# A nanobody against a phosphopantetheine-binding protein

The target is a phosphopantetheine-binding protein from Betaproteobacteria, possibly a single domain of it: MADTLEQLAQRIGMPVGELGSIRDGIVAMMVQVKPSLAQKTVELDTSFQDLGIDSMTLISIVFEVEEFFRIDIVGRHLDAVRTLGETVITVATLVVEKRGAQVNA

The starting nanobody is: QVQLVESGGGLVQAGGSLRLSCAASGRASLIKTYGWFRQAPGKEREIVGAINWDDGSTYYADSVRGRVTISRDYAQNTVYLQMNSLKPEDTAVYYCAATWSSSLRLGLPEGGYDYWGQGTQVTVSS

The two are predicted to dock like this:
């Protein structure tokens, strides 16, 4: 995951500012669950393992992310969220899917 | 989570003015769009207007255009709805709503908003 946020936004079809809001929200949930992360710079390719995030902490972060963005990660995408960037992509994809469902309803 | 609390509702005579407030708390720093909605008795909830938190741009429904102004106060995490030249048909419960998304049109229907207050009653007497 060496791509910039702008490159990811283009691939997903989402405005880069919107993807930035998703990243910032995920980081906010991470810091809430593990406050020591507030002192670190977290890049898109940074692995949660390298940040000292164990499985229980990761599950807690994922639940906070799911609640804030109103999406379901645990049921289907938990294997895909090993880095910040992978998590951003997962959330963005689910948000786009949710918006498509709401428009068609 | 984000909590929204509306205040400022009440009884006002036709032609009068009223200012509603929506105080946001919790994870409010992640919110990028606020909307005001209203629901009159026996009617569906409808948008009154909306504001983008970052750039201050606004949207107003045609039924209230020219009579309302939405503004924000960064220091208090509060959004206001100023209503002037009030009419009996403005009688409704007014709701504040919010979303983290800034990329959607400000005139979003209620389904585009993730967080809602409990509402404040506005009654306009003739």
């Amino acid at each position: 995951m060496a791509d910039t946020l702008e490159q990811l936004a283009q691939r997903i079809g989402m405005p880069v500012g919107e993807l930035g809001s998703i990243r910032d929200g995920i980081v906010a949930m991470m810091v809430q669950v593990k406050p020591s992360l507030a002192q670190k710079t977290v890049e898109l390719d940074t692995s949660f393992q390298d940040l000292g995030i164990d499985s229980m902490t990761l599950i807690s972060i994922v639940f906070e992310v799911e609640e804030f963005f109103r999406i379901d990660i645990v049921g289907r995408h938990l294997d895909a969220v090993r880095t910040l960037g992978e998590t951003v992509i997962t959330v963005a994809t689910l948000v786009v899917e949710k918006r498509g469902a709401q428009v068609n309803a | 989570q984000v909590q929204l609390v509306e205040s400022g509702g009440g009884l006002v005579q036709a032609g009068g003015s009223l200012r509603l407030s929506c105080a946001a708390s919790g994870r409010a720093s992640l919110i990028k769009t606020y909307g005001w909605f209203r629901q009159a008795p026996g009617k569906e909830r409808e948008i009154v207007g909306a504001i983008n938190w970052d750039d201050g741009s606004t949207y107003y429904a045609d039924s209230v255009r020219g009579r309302v102004t939405i503004s924000r106060d960064y220091a208090q995490n509060t959004v206001y709805l100023q209503m002037n030249s009030l009419k009996p048909e403005d009688t409704a419960v007014y709701y504040c709503a919010a979303t983290w998304s800034s990329s959607l049109r400000l005139g979003l229907p209620e389904g585009g908003y993730d967080y809602w207050g409990q509402g404040t009653q506005v009654t306009v007497s003739s």

All structures and binding outcomes here are a model's predictions, not measurements. Numbering is sequential along each chain, with no antibody scheme.

The site is mostly helical. The target's I22, F68, F69 and V95 form a hydrophobic patch, with E18, K98, R99 and the loop residue R70 around it. The nanobody's CDR3 puts W100 on this patch, runs three serines past E18 and reaches K98 with D114. From CDR1, L30 lies against the target's G25 and F68, while R27 reaches M29, Q32 and E64. Every swap below is in the nanobody.

## CDR3 and its CDR1 neighbor

The first design combines S101Y and S103D, and it scores below the start. The original S101 hydrogen-bonds to the target's E18 and R99, and S103 also bonds to E18. Tyrosine may be too long for that bridge, and aspartate brings a negative charge toward a glutamate. The model cannot place this variant confidently, so both explanations are inferences.

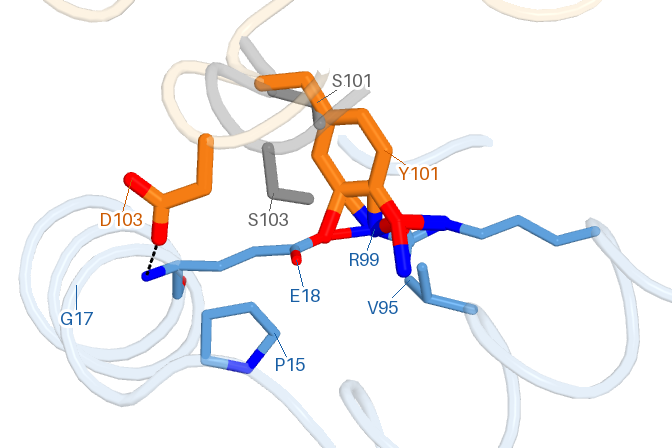
S101Y and S103D near the target's E18 and R99, with old side chains gray, new ones orange and target residues blue. The close-ups each come from a single predicted structure, whose polar contacts are dashed; a bond that most other predictions lack is treated as absent in the text.

With W100T and S103A, predicted affinity falls sharply. W100 spans the target's E18, S21, I22, F68, F69 and V95, a surface that threonine is far too small to cover, and alanine lacks the hydroxyl of S103. No reliable pose emerges. I suspect the missing ring, though the pair cannot prove it.

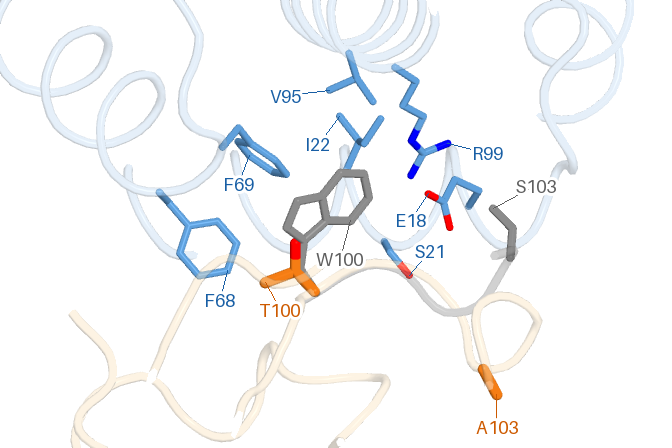
W100T and S103A laid onto the earlier pose, by the target's E18, I22, F68 and F69.

S102N with D114L is strongly disfavored by the calculation, and the binding mode becomes uncertain. S102 bonds to the target's E18 through the backbone, which asparagine could in principle preserve. D114 makes a backbone bond to R70 and a salt bridge with K98, and leucine cannot supply the charge for the latter.

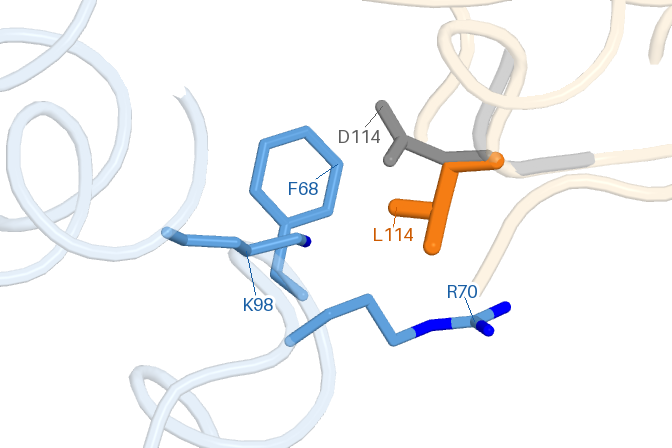
D114L laid onto the earlier pose, beside the target's F68, R70 and K98.

For L30R with G111I, the predicted effect is strongly negative. The model finds no convincing complex. Arginine would put a charge where leucine rests on the target's G25 and F68. G111 makes a backbone bond to the target's Q102, and a branched isoleucine may restrict the loop shape that allows it.

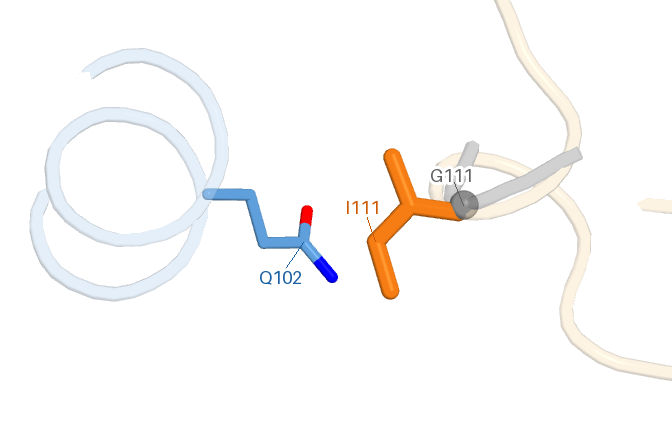
G111I laid onto the earlier pose, near the target's Q102.

Pairing S101T with D114A scores far below the start, again without a dependable pose. Threonine keeps a hydroxyl that could still bridge the target's E18 and R99, whereas alanine gives up the salt bridge to K98. The lost acid looks the likelier cause.

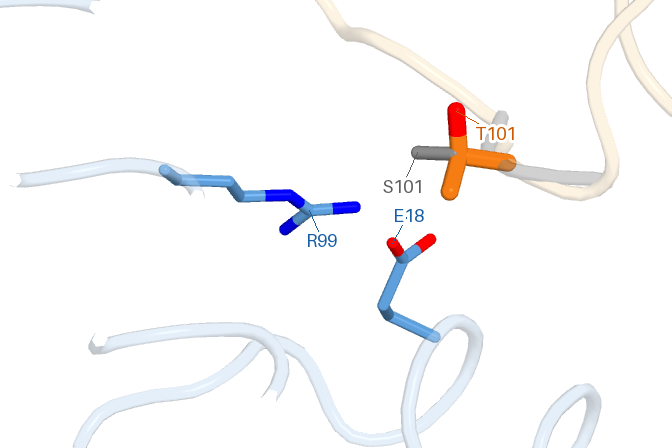
S101T laid onto the earlier pose, with the target's E18 and R99.

Next come S103E and D114E, and predicted affinity rises. E114 keeps the backbone bond to the target's R70 and the salt bridge with K98, and its longer side chain now also rests against R70. E103 is harder to rationalize: it still touches E18, but loses serine's hydrogen bonds and sets like charges close together. Meanwhile, the nanobody's L106 takes over from L104 against R99. The gain belongs to the pair, and both swaps carry forward in the best design so far.

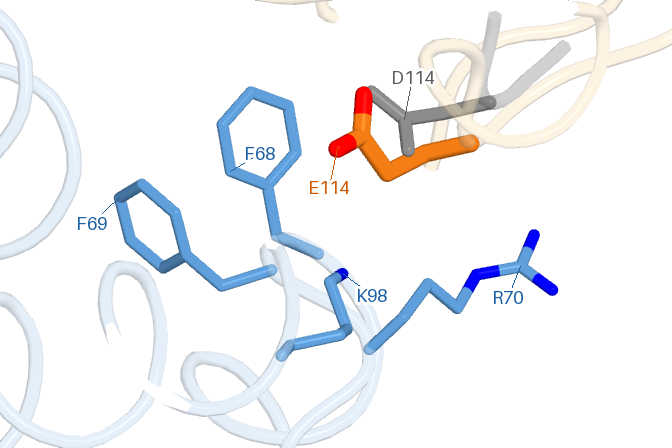
D114E among the target's F68, F69, R70 and K98.

## CDR1 and the middle of CDR3

R27S with L30V scores below the best design so far. Serine keeps the hydrogen bond to the target's Q32 but loses arginine's contact with M29 and its salt bridge with E64. Valine stays on G25 and F68, trading A28 for D24. CDR3 also loses its links from S101 and L106 to R99, and from G111 to Q102, which suggests that changes in CDR1 can shift how the whole nanobody sits.

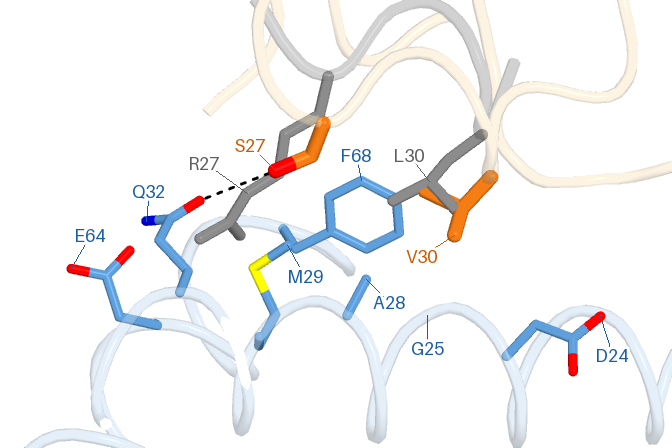
R27S and L30V near the target's G25, A28, M29, Q32, E64 and F68.

L106Y together with P109D is favored by the calculation. Tyrosine lies against the target's R99, as leucine did, and an aromatic ring is a good partner for arginine's flat, charged end. Position 109 has no lasting target contact before or after, though replacing proline could alter the loop. Either swap may contribute, and both join the best design so far.

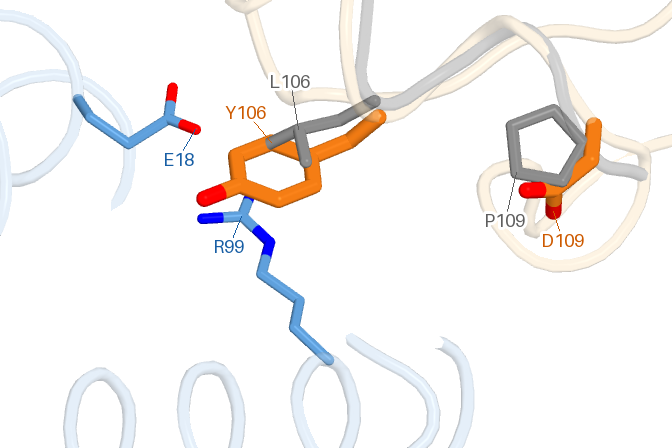
L106Y and P109D, with the target's E18 and R99.

Predicted affinity falls steeply with L30H and S101R, and the model loses confidence in the pose. Histidine is more polar than the leucine that fits against the target's G25, A28 and F68. Arginine could pair with E18, but it is much longer than serine and would bring positive charge toward R99.

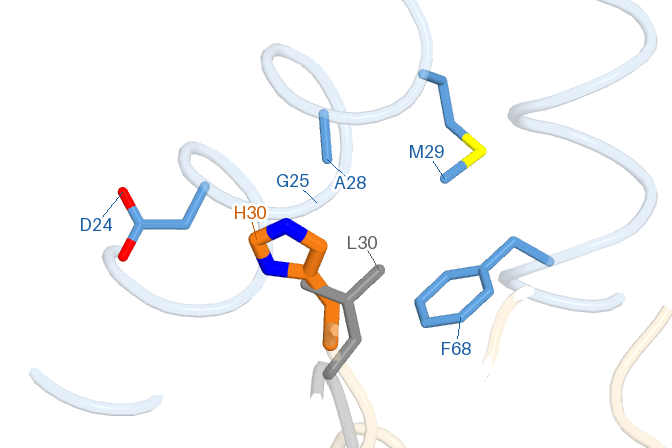
L30H beside the target's D24, G25, A28, M29 and F68.

## The hydrophobic patch and its charged rim

W100N with S102Y scores far below the best design so far. Asparagine offers a small polar amide to a largely hydrophobic patch, and tyrosine adds bulk where the backbone approaches the target's E18. With no trustworthy pose, I cannot say which matters more.

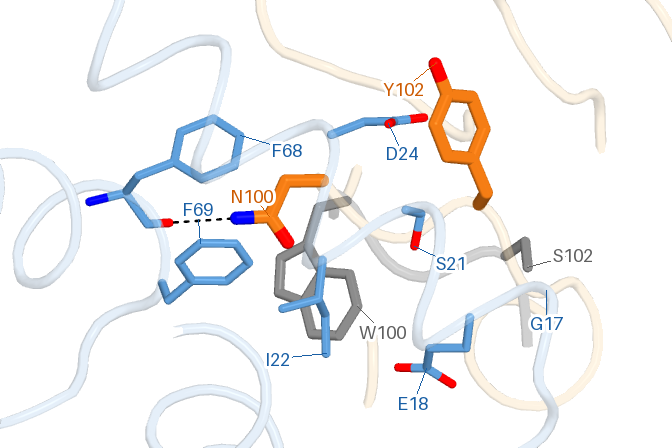
W100N and S102Y near the target's E18, S21, I22, F68 and F69.

The calculation strongly disfavors L30V with E114R and yields no clear binding mode. Valine at 30 was compatible with a pose earlier, so suspicion falls on the charge reversal. E114 sits by the target's R70 and K98, where an arginine would face two positive neighbors.

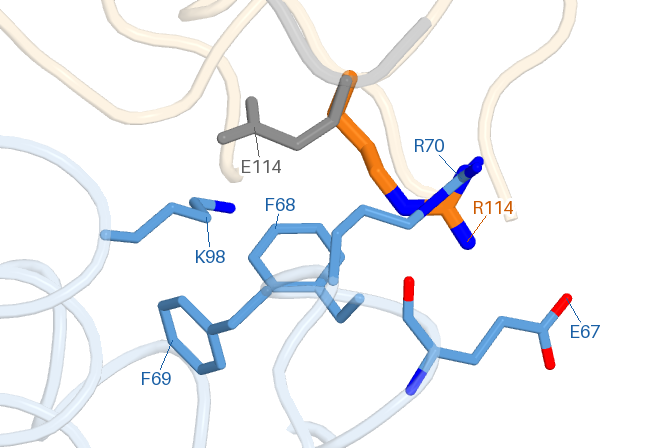
E114R laid onto the earlier pose, near the target's F69, R70 and K98.

W100F and Y106D have a large negative predicted effect. Phenylalanine still reaches the target's F68, F69 and V95, but loses E18, S21 and I22, so it covers only one side of the patch. D106 gains a salt bridge with R99 while also approaching the like-charged E18. The hydrogen bonds from S101 to R99 and from S102 to E18 disappear, as does the contact between L30 and A28. A new salt bridge apparently cannot make up for all this.

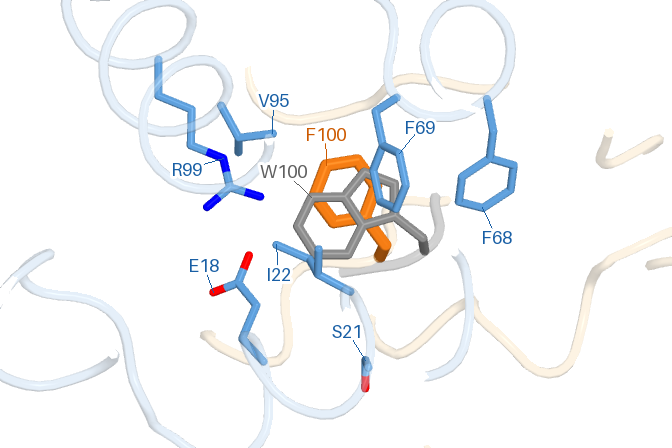
W100F with the target's E18, S21, I22, F68, F69 and V95.

When S102N accompanies E114R, predicted affinity again falls a long way, and the placement is unreliable. Arginine would replace attraction to the target's K98 with repulsion. However, N102 has also appeared in another poor design and may disturb the backbone bond to E18, so it remains a suspect too.

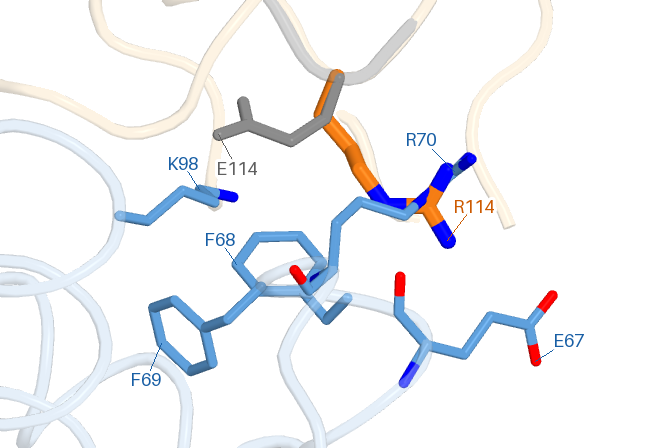
E114R laid onto the earlier pose, beside the target's E67, R70 and K98.

## The periphery and the core

R27P with D55G scores above the best design so far. R27 at this stage touches the target's M29 and Q32 and hydrogen-bonds to Q32, whereas proline only grazes M29. Position 55, in CDR2, makes no persistent contact in either form. The contacts do not explain the gain, though proline and glycine could both change loop conformation. Both swaps are kept, and they show that the model can do without arginine at 27.

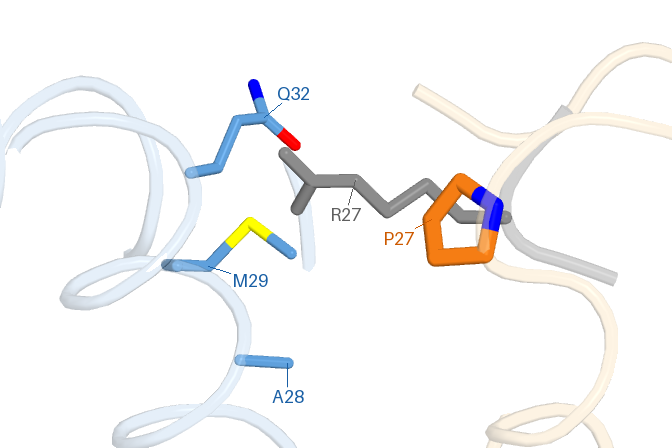
R27P near the target's A28, M29 and Q32.

For S101T with E103D, the predicted effect is negative. Threonine preserves both hydrogen bonds to the target's E18 and R99, while the shorter aspartate nearly loses contact with E18. Glutamate's reach may be worth more than its awkward charge costs, although threonine's extra methyl could also be responsible.

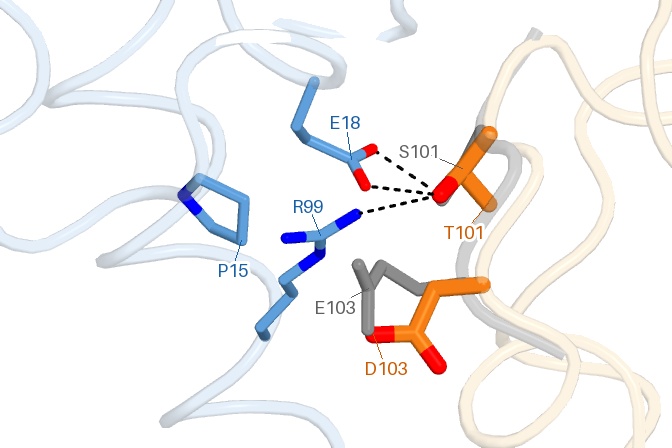
S101T and E103D with the target's P15, E18 and R99.

L30Y with W100Y is heavily disfavored by the calculation, and no pose is well supported. Tyrosine at 30 may be too large for the space against the target's D24, G25, A28 and F68. At 100, it offers less ring surface than tryptophan and brings a hydroxyl to the hydrophobic patch.

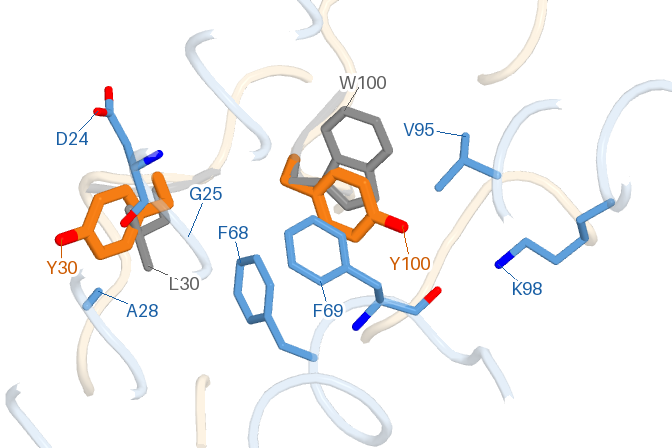
L30Y and W100Y laid onto the earlier pose, near the target's G25, A28, F68, F69 and V95.

## What the target wants

The best design overall carries R27P, D55G, S103E, L106Y, P109D and D114E. It scores far above the start, with a confidently predicted interface: QVQLVESGGGLVQAGGSLRLSCAASGPASLIKTYGWFRQAPGKEREIVGAINWDGGSTYYADSVRGRVTISRDYAQNTVYLQMNSLKPEDTAVYYCAATWSSELRYGLDEGGYEYWGQGTQVTVSS

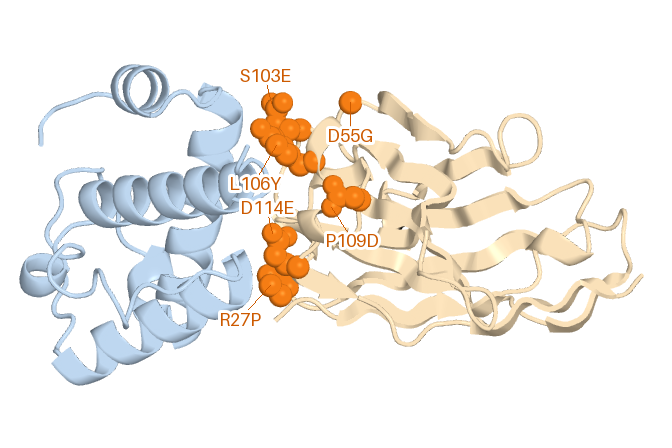
The whole final complex, with the target pale blue, the nanobody pale orange and the side chains that differ from the start as orange spheres.

The predictions favor a broad tryptophan at nanobody position 100, covering the target's patch from E18 and I22 across to F68, F69 and V95. Beside it they favor leucine at 30, which shares F68 with the nanobody's Y115. Every design replacing W100 or L30 scored lower, though swaps always came in pairs, so no single cost is isolated.

At the polar rim, the model prefers serines at 101 and 102, the first bridging the target's E18 and R99 and the second bonding to E18 through the backbone. Tyrosine suits 106, against R99, and glutamate is accepted at 103 despite the nearby E18. Position 114 appears to want an acid, with glutamate in the best design. There it contacts F69 and R70, and the K98 salt bridge is no longer seen, so the general positive charge of the surroundings may matter more than one ion pair.

The calculations argue against smaller side chains at 100, polar or bulky ones at 30, large ones at 101 and 102, aspartate at 103 or 106, and neutral or positive ones at 114. Positions 27, 55 and 109 make little or no contact in the best design and appear to leave more room for change.